# Reading a minibinder's interface with DarP

The target was the dual-action ribosomal maturation protein DarP from Gammaproteobacteria.

Target sequence: MSDFDQYHDEDDLEFEKSKSQVKREMEALQALGRKLTELKPAQLKKVPMSEDLTHAIKESYNIRQNEAKRRHLQFIGKLMRAEDAEAIQFAIDQFDSSSQRYAQELHQMESWRDRLISGGNDVLSNFISDNPDTDVQHLRALVRNAKKDHDQQKNTGAGKKLFQYIRTITQDIE

Starting minibinder sequence: MTLEEMYIALINMNKEELMEALRKFRRELRALEDAGRAGSEEAEETRAIIRRIKQYLEAFPDSEEVAYLLAQ

The predicted pose of the binder on its target:
């Protein structure tokens, strides 16, 4: 098409946008800009953006009033029009994927700890089957001590030691 | 006051303060131009401040007084 048509029919075509399309695109740029203002400074450094946008993002850190914040976000949204929004979105997506994956890994390790504390030899056998490099005697001792803390409602740190060993075994750090 | 300090001050202004700031900095720019200093660093900074104020005033699209002021 071209114009669509650079080849095509006409005009209204792929190169003209409705008012609704323009509004959605501006709202997407504002949403992306807002997400940048919520990043930690270490994350912000990894995003490919202009110095002007970087300064505007940093200006937002000390805004207290909702009206001023909304107004400044509108300004940031306009600056976003000059940026490579796809590259910015890609960088932000890498943070979300890493964060979600890390949270899932933590949840799985906590799940193993809790099941080993509350479960019997079947749970222990399942862990060893999934993780053949496990030192079985060491694991049994860690589980026994963590069960003792749990049963006595004490905190000697045994649950933490069990978690750290699970982390060592499951993360291939050994 | 540095340009960065001025931007931080503008962020915290309300509508009425922004309007008065726009009138003030337009007068300052006119004075610089009348003195033959339109190309000076002071004039460039004043133009930058005016641009930022105008951007913030766009957040008041229903205000006729803001619309009149921006049209000047």
């Amino acid at each position: 098409m071209s114009d669509f048509d650079q080849y095509h029919d006409e005009d209204d075509l792929e190169f003209e946008k409705s008012k609704s399309q323009v509004k959605r695109e501006m709202e997407a740029l504002q949403a992306l800009g807002r997400k940048l203002t919520e990043l930690k400074p270490a994350q912000l450094k990894k995003v490919p953006m202009s110095e002007d946008l970087t300064h505007a993002i940093k200006e937002s850190y000390n805004i207290r009033q909702n009206e001023a914040k909304r107004r400044h976000l509108q300004f940031i949204g306009k600056l976003m029009r000059a940026e490579d929004a796809e590259a910015i979105q890609f960088a932000i997506d890498q943070f979300d994927s890493s964060s979600q994956r890390y949270a899932q890994e933590l949840h799985q390790m906590e799940s193993w700890r809790d099941r080993l504390i509350s479960g019997g030899n079947d749970v222990l056998s399942n862990f060893i089957s999934d993780n053949p490099d496990t030192d079985v005697q060491h694991l049994r001792a860690l589980v026994r001590n963590a069960k003792k803390d749990h049963d006595q409602q004490k905190n000697t740190g045994a649950g933490k030691k069990l978690f750290q060993y699970i982390r060592t075994i499951t993360q291939d750090i050994e | 006051m540095t340009l960065e300090e001025m931007y931080i001050a503008l962020i915290n202004m309300n509508k009425e303060e922004l309007m008065e700031a726009l009138r003030k900095f337009r007068r300052e720019l006119r004075a610089l131009e009348d003195a033959g200093r339109a190309g000076s660093e002071e004039a460039e900074e004043t133009r930058a401040i005016i641009r930022r104020i105008k951007q913030y005033l766009e957040a008041f699209p229903d205000s006729e007084e803001v619309a009149y002021l921006l049209a000047q």

All structures and binding effects described here were computed, not measured.

## Helix 3 and the loop after it

The first mutant was R52E + F60Q. In the binder, R52 on helix 3 formed a salt bridge with target E59 and lay against target F75, while loop residue F60 grazed target E67 and R71. The pair was predicted to impair binding severely. No reliable bound arrangement emerged. Placing a negative charge near target E59 was a plausible cause, but the two substitutions could not be judged separately.

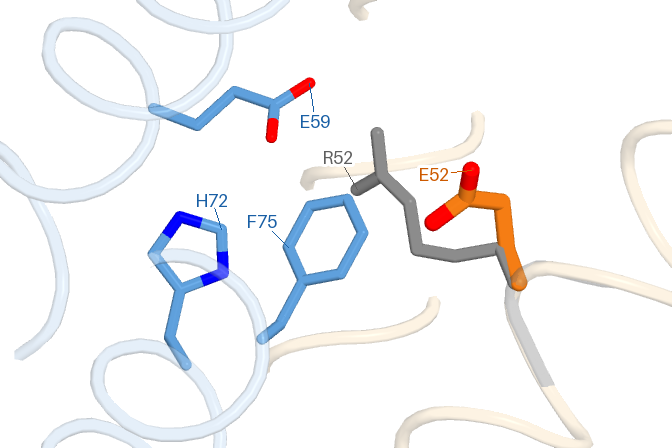
R52E, overlaid on the parent's pose near target E59, H72 and F75, with the old side chain gray, the new one orange and target residues blue. The close-ups each come from a single predicted structure, whose polar contacts are dashed; a bond that most other predictions lack is treated as absent in the text.

R52H changed only the arginine that met target E59 and F75. This mutant was expected to be a much weaker binder, and it could not be placed on the target with confidence. Histidine is shorter than arginine and mostly uncharged at neutral pH, so it probably could not sustain the salt bridge.

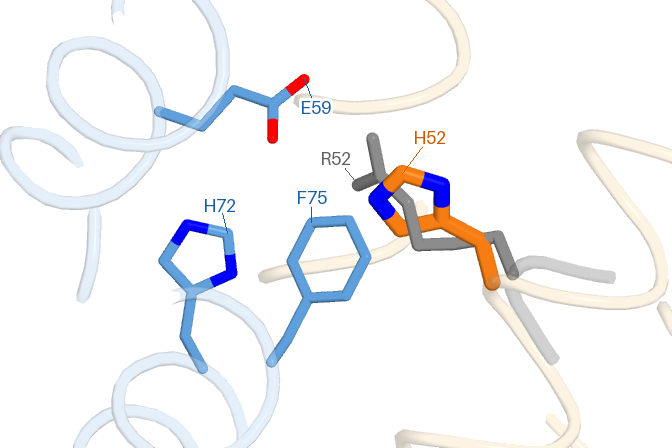
R52H beside target E59, H72 and F75.

F60Y added a hydroxyl to the ring that skimmed target E67 and R71. It was predicted to improve binding, and the mutant became the parent sequence. Y60 rested against both target residues and hydrogen-bonded to them, while binder Y56 gained packing against target H72. The hydroxyl likely gave these charged side chains a polar partner without sacrificing the ring's surface.

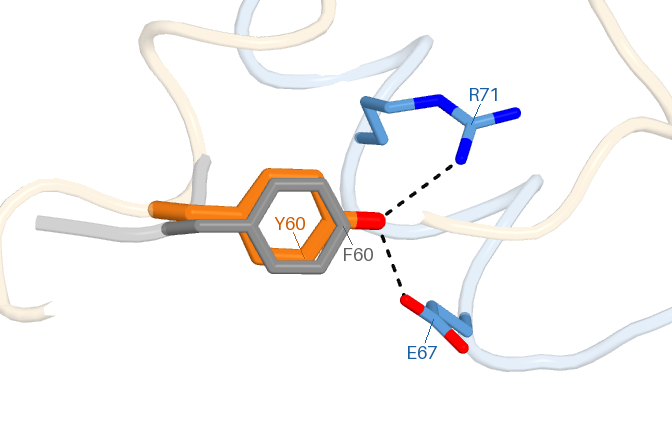
F60Y beside target E67 and R71.

## Around target R71 and E59

L10Y replaced a helix 1 leucine that made only glancing contact with target R71. A large loss of binding was predicted. Y10 touched that arginine just as lightly, so the contacts did not explain the result. The bulky ring may have fitted poorly within the binder itself.

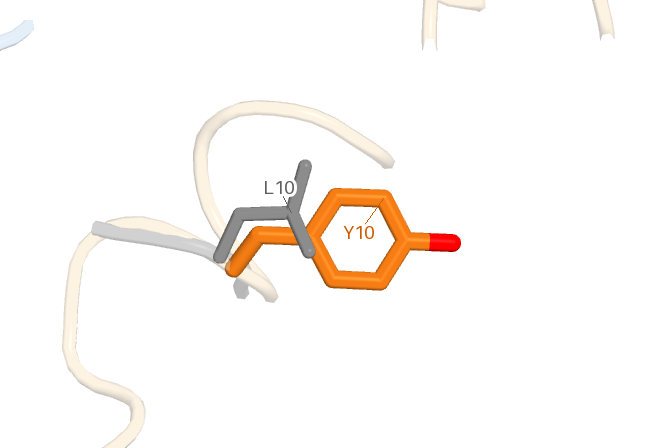
L10Y, with no target residue near enough to be drawn.

R52Y put an aromatic ring in place of the arginine that paired with target E59 and leaned on target F75. It was predicted to impair binding greatly, and no trustworthy complex was obtained. Tyrosine could in principle stack with a phenylalanine, but it lacks a positive charge. As with histidine, loss of the salt bridge was the likely problem.

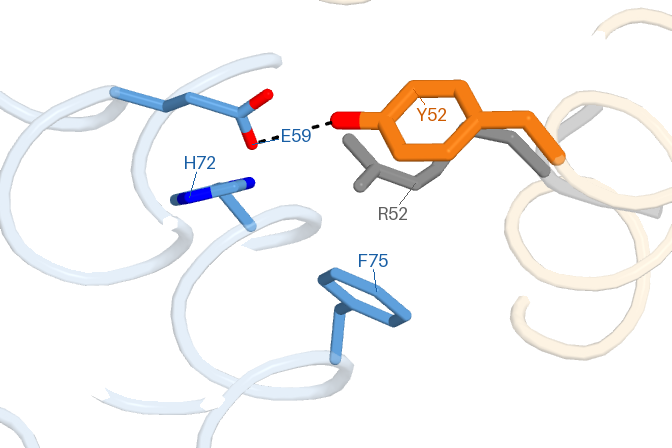
R52Y beside target E59, H72 and F75.

M13Y altered a loop residue whose backbone hydrogen-bonded to target R71. Predicted binding was essentially unchanged, and the parent sequence kept methionine. Y13 made the same bond, which presumably survived because it did not involve the side chain.

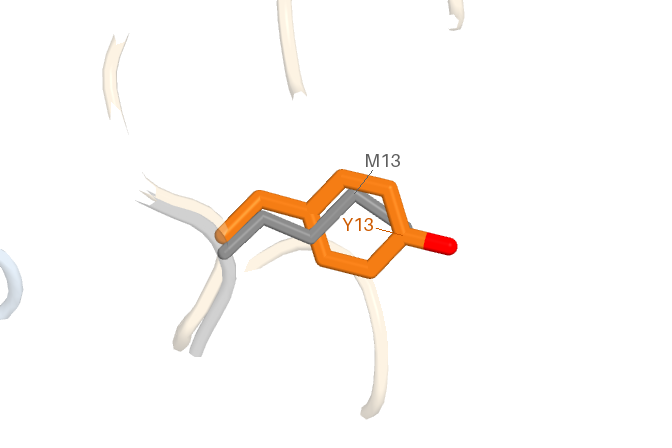
M13Y, with no target residue close enough to show.

Y7K exchanged a helix 1 tyrosine at the fringe of target E59 for lysine. The mutant was expected to be a weaker binder. Despite its complementary charge, K7 only brushed the glutamate. Binder E4 now sat close to the like-charged target E59, and binder I11 lost its packing against target E59 and H72. The tyrosine may have helped to position this part of the helix.

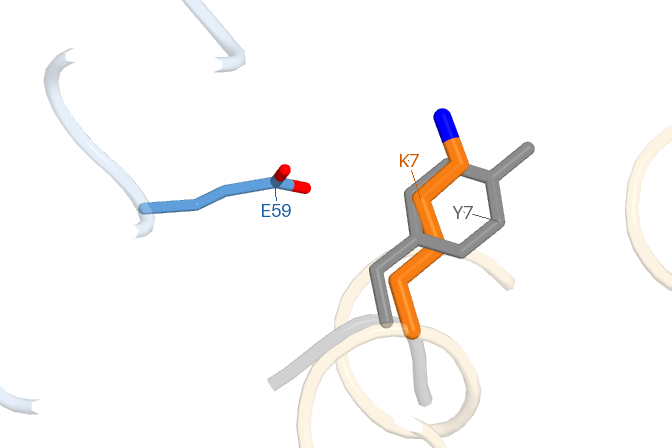
Y7K beside target E59.

L18Q made a polar residue of the helix 2 leucine that lay against target R71. It was predicted to impair binding sharply, leaving no dependable placement on the target. Leucine probably offered a nonpolar surface to the arginine's hydrocarbon stem, and it may also have supported the binder's fold.

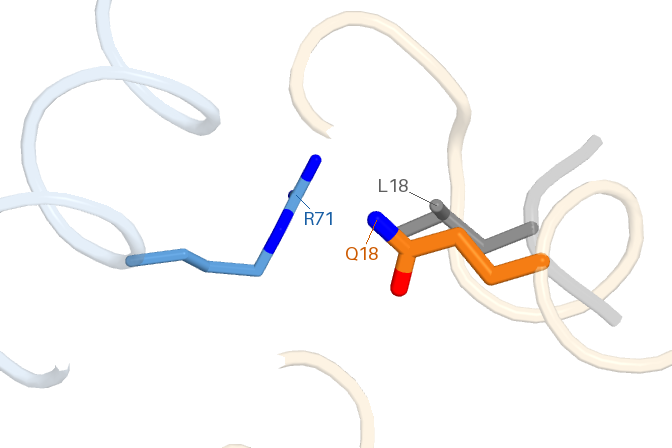
L18Q beside target R71.

L10R + Y60L changed both the leucine that grazed target R71 and the tyrosine that hydrogen-bonded to target E67 and R71. The result was expected to be a far weaker binder. Its bound structure was too uncertain to interpret. Leucine cannot reproduce tyrosine's side-chain hydrogen bonds, and a new arginine might repel target R71, so either substitution or both could have been responsible.

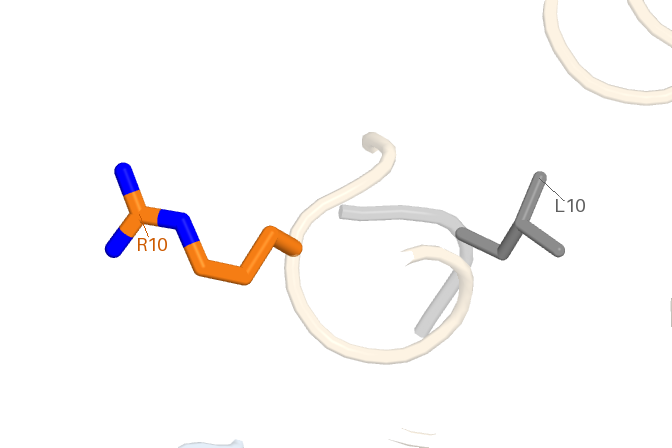
L10R, overlaid on the parent's pose, with no target residue near enough to be drawn.

Y7T placed a small, branched side chain where tyrosine had lightly touched target E59. This substitution was predicted to impair binding. T7 settled against that glutamate, and the backbone of binder L10 gained a hydrogen bond to target R71, but binder I11 again lost contact with target E59 and H72. Together with Y7K, this suggested that the ring mattered more for seating helix 1 than for its own contact.

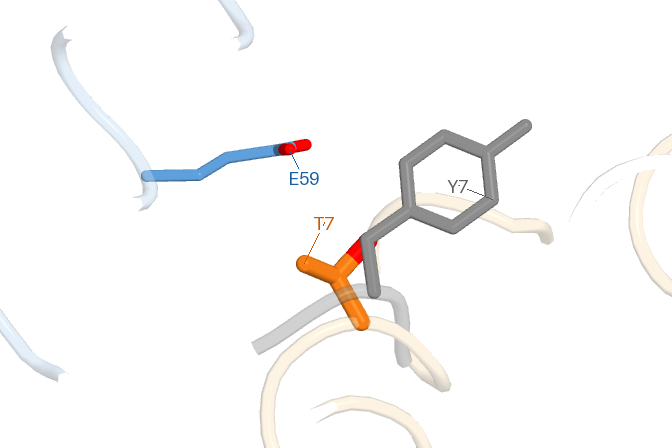
Y7T beside target E59.

L10F introduced a nonpolar ring in place of the leucine at the edge of target R71. The mutant was expected to be a weaker binder, though by a smaller margin than L10Y. The F10 backbone hydrogen-bonded to target R71, while binder I11 lost its packing against target H72. Both aromatic substitutions pointed to a site better shaped for leucine.

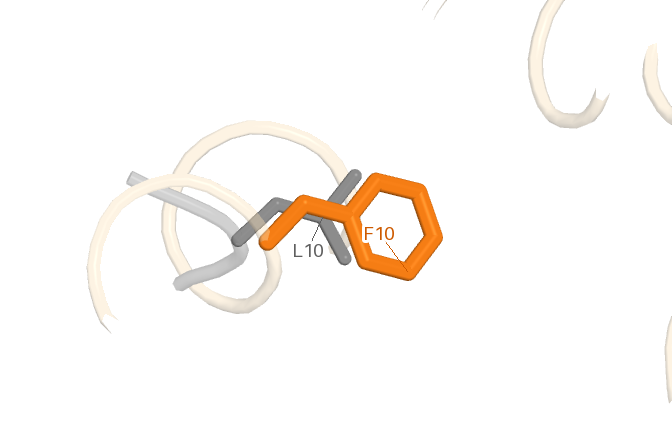
L10F, with no target residue close enough to show.

## Helix 1 and positions away from the contact surface

I8Q + K15R changed a helix 1 isoleucine with no persistent target contact and a helix 2 lysine that brushed target E67. The pair was predicted to improve binding, and both substitutions joined F60Y in the parent sequence. Q8 made slight contact with target E59, whereas R15 had no lasting partner on the target. Glutamine may have suited the polar surroundings, but these small contact changes did not explain the gain, and neither substitution was tried alone.

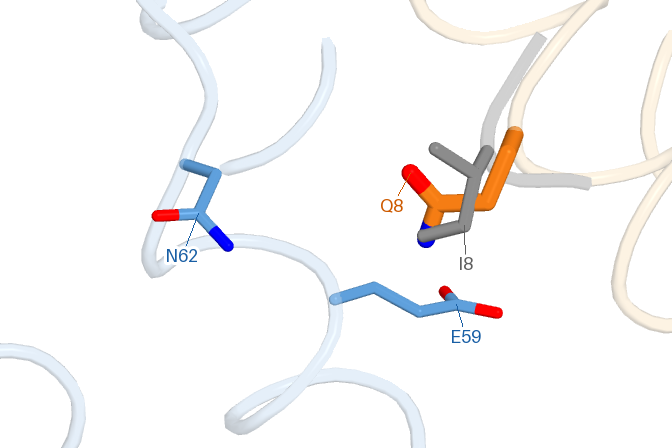
I8Q beside target E59 and N62.

I11A trimmed a helix 1 residue that, in this parent, pressed against target E59 and I63 and hydrogen-bonded through its backbone to target R71. The mutant was expected to be a stronger binder and became the parent sequence. A11 kept the backbone bond and the contact with target I63. Binder Q8 now hydrogen-bonded to the backbone of target E59, and binder N12 to that of target N62. The smaller side chain probably let the helix sit closer, trading some packing for hydrogen bonds made by its neighbors.

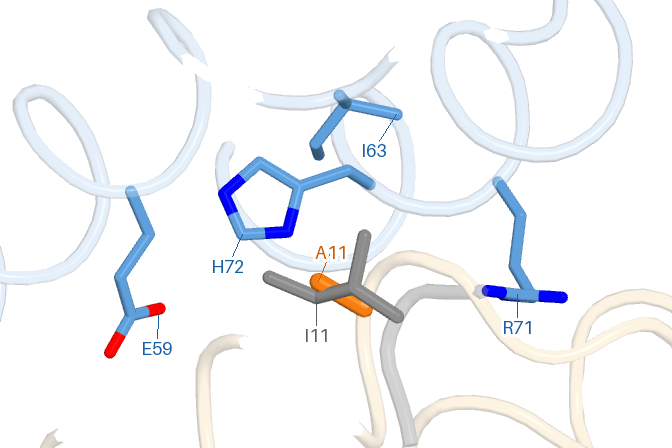
I11A among target E59, I63, R71 and H72.

A43G removed a methyl group from a helix 3 position that had no regular contact with the target. Binding was predicted to stay about the same, and alanine was retained. G43 likewise found no target partner. Glycine tends to destabilize helices, but no such cost was evident here.

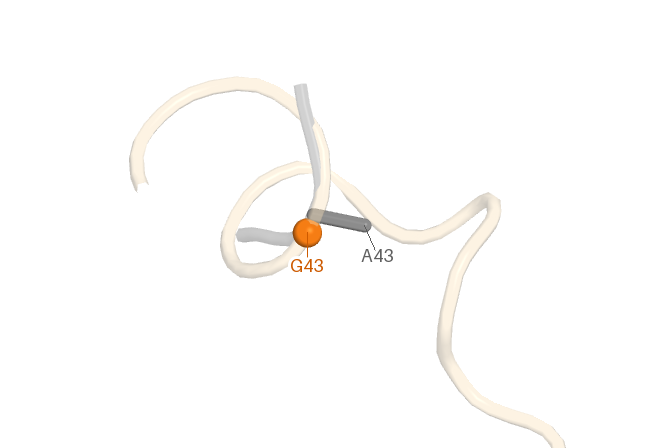
A43G, with no target residue near enough to be drawn.

A11M lengthened the residue that touched target I63 and bonded through its backbone to target R71. It was predicted to impair binding heavily. M11 kept both interactions and added packing against target E59, but the hydrogen bonds from binder Q8 and N12 to the backbones of target E59 and N62 disappeared. Those bonds had also been absent with isoleucine, supporting the idea that bulk here held the helix away.

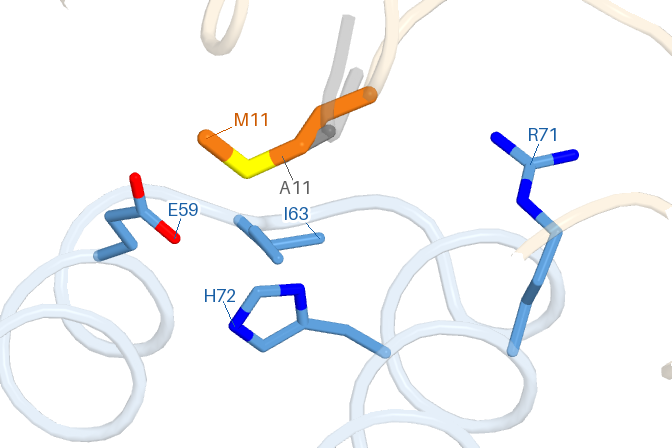
A11M among target E59, I63, R71 and H72.

## The edge at target F75 and K78

Q55D introduced a negative charge at a helix 3 position that rested against target F75. The mutant was expected to bind about as well as the parent sequence, so glutamine stayed. D55 preserved that contact and formed a salt bridge with target K78. The attraction may have been offset by the cost of stripping water from the charges, or by aspartate's low preference for helices.

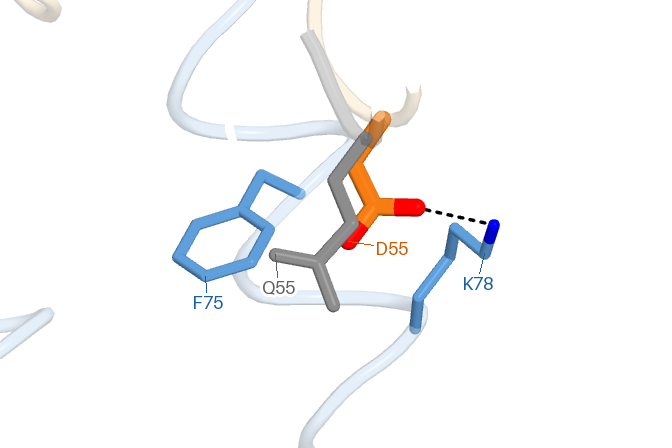
Q55D beside target F75 and K78.

## The whole interface

The best design carried I8Q + I11A + K15R + F60Y. It was expected to be a much stronger binder than the starting sequence, and its interface was modelled with confidence.

Final sequence: MTLEEMYQALANMNREELMEALRKFRRELRALEDAGRAGSEEAEETRAIIRRIKQYLEAYPDSEEVAYLLAQ

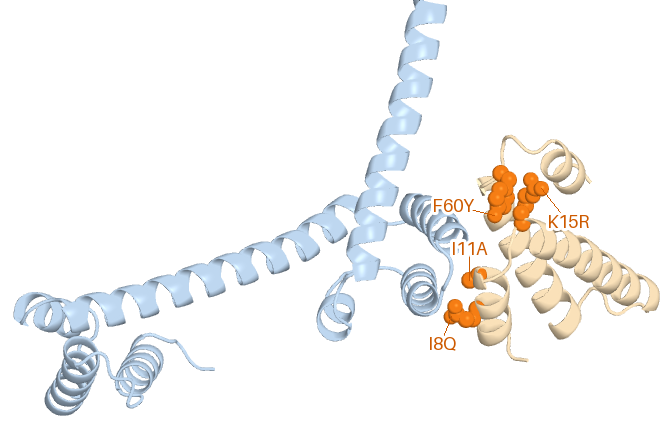
The whole final complex, with the target pale blue, the binder pale orange and side chains that differ from the start as orange spheres.

The predictions favored a binder that surrounded target R71. The backbones of binder L10, A11 and M13 hydrogen-bonded to it, while binder L18, Y56, A59 and Y60 packed around it. Tyrosine was preferred to phenylalanine at binder position 60, where it bonded to target E67 and R71. On helix 3, arginine was favored at position 52, reaching both target E59 and F75. Binder Y56 also engaged target H72 and F75, and binder E58 paired with target K78, although neither binder residue was varied.

On helix 1, the predictions favored a small side chain at position 11, which apparently let the polar Q8 and N12 reach the target backbone at E59, N62 and R64. Binder positions 13, 43 and 55 each tolerated the one alternative tried. The changes to avoid in the binder, by these predictions, were removing the positive charge at 52, adding bulk at 11, placing an aromatic ring at 10, replacing the tyrosine at 7 with lysine or threonine, and exchanging the nonpolar leucine at 18 for glutamine.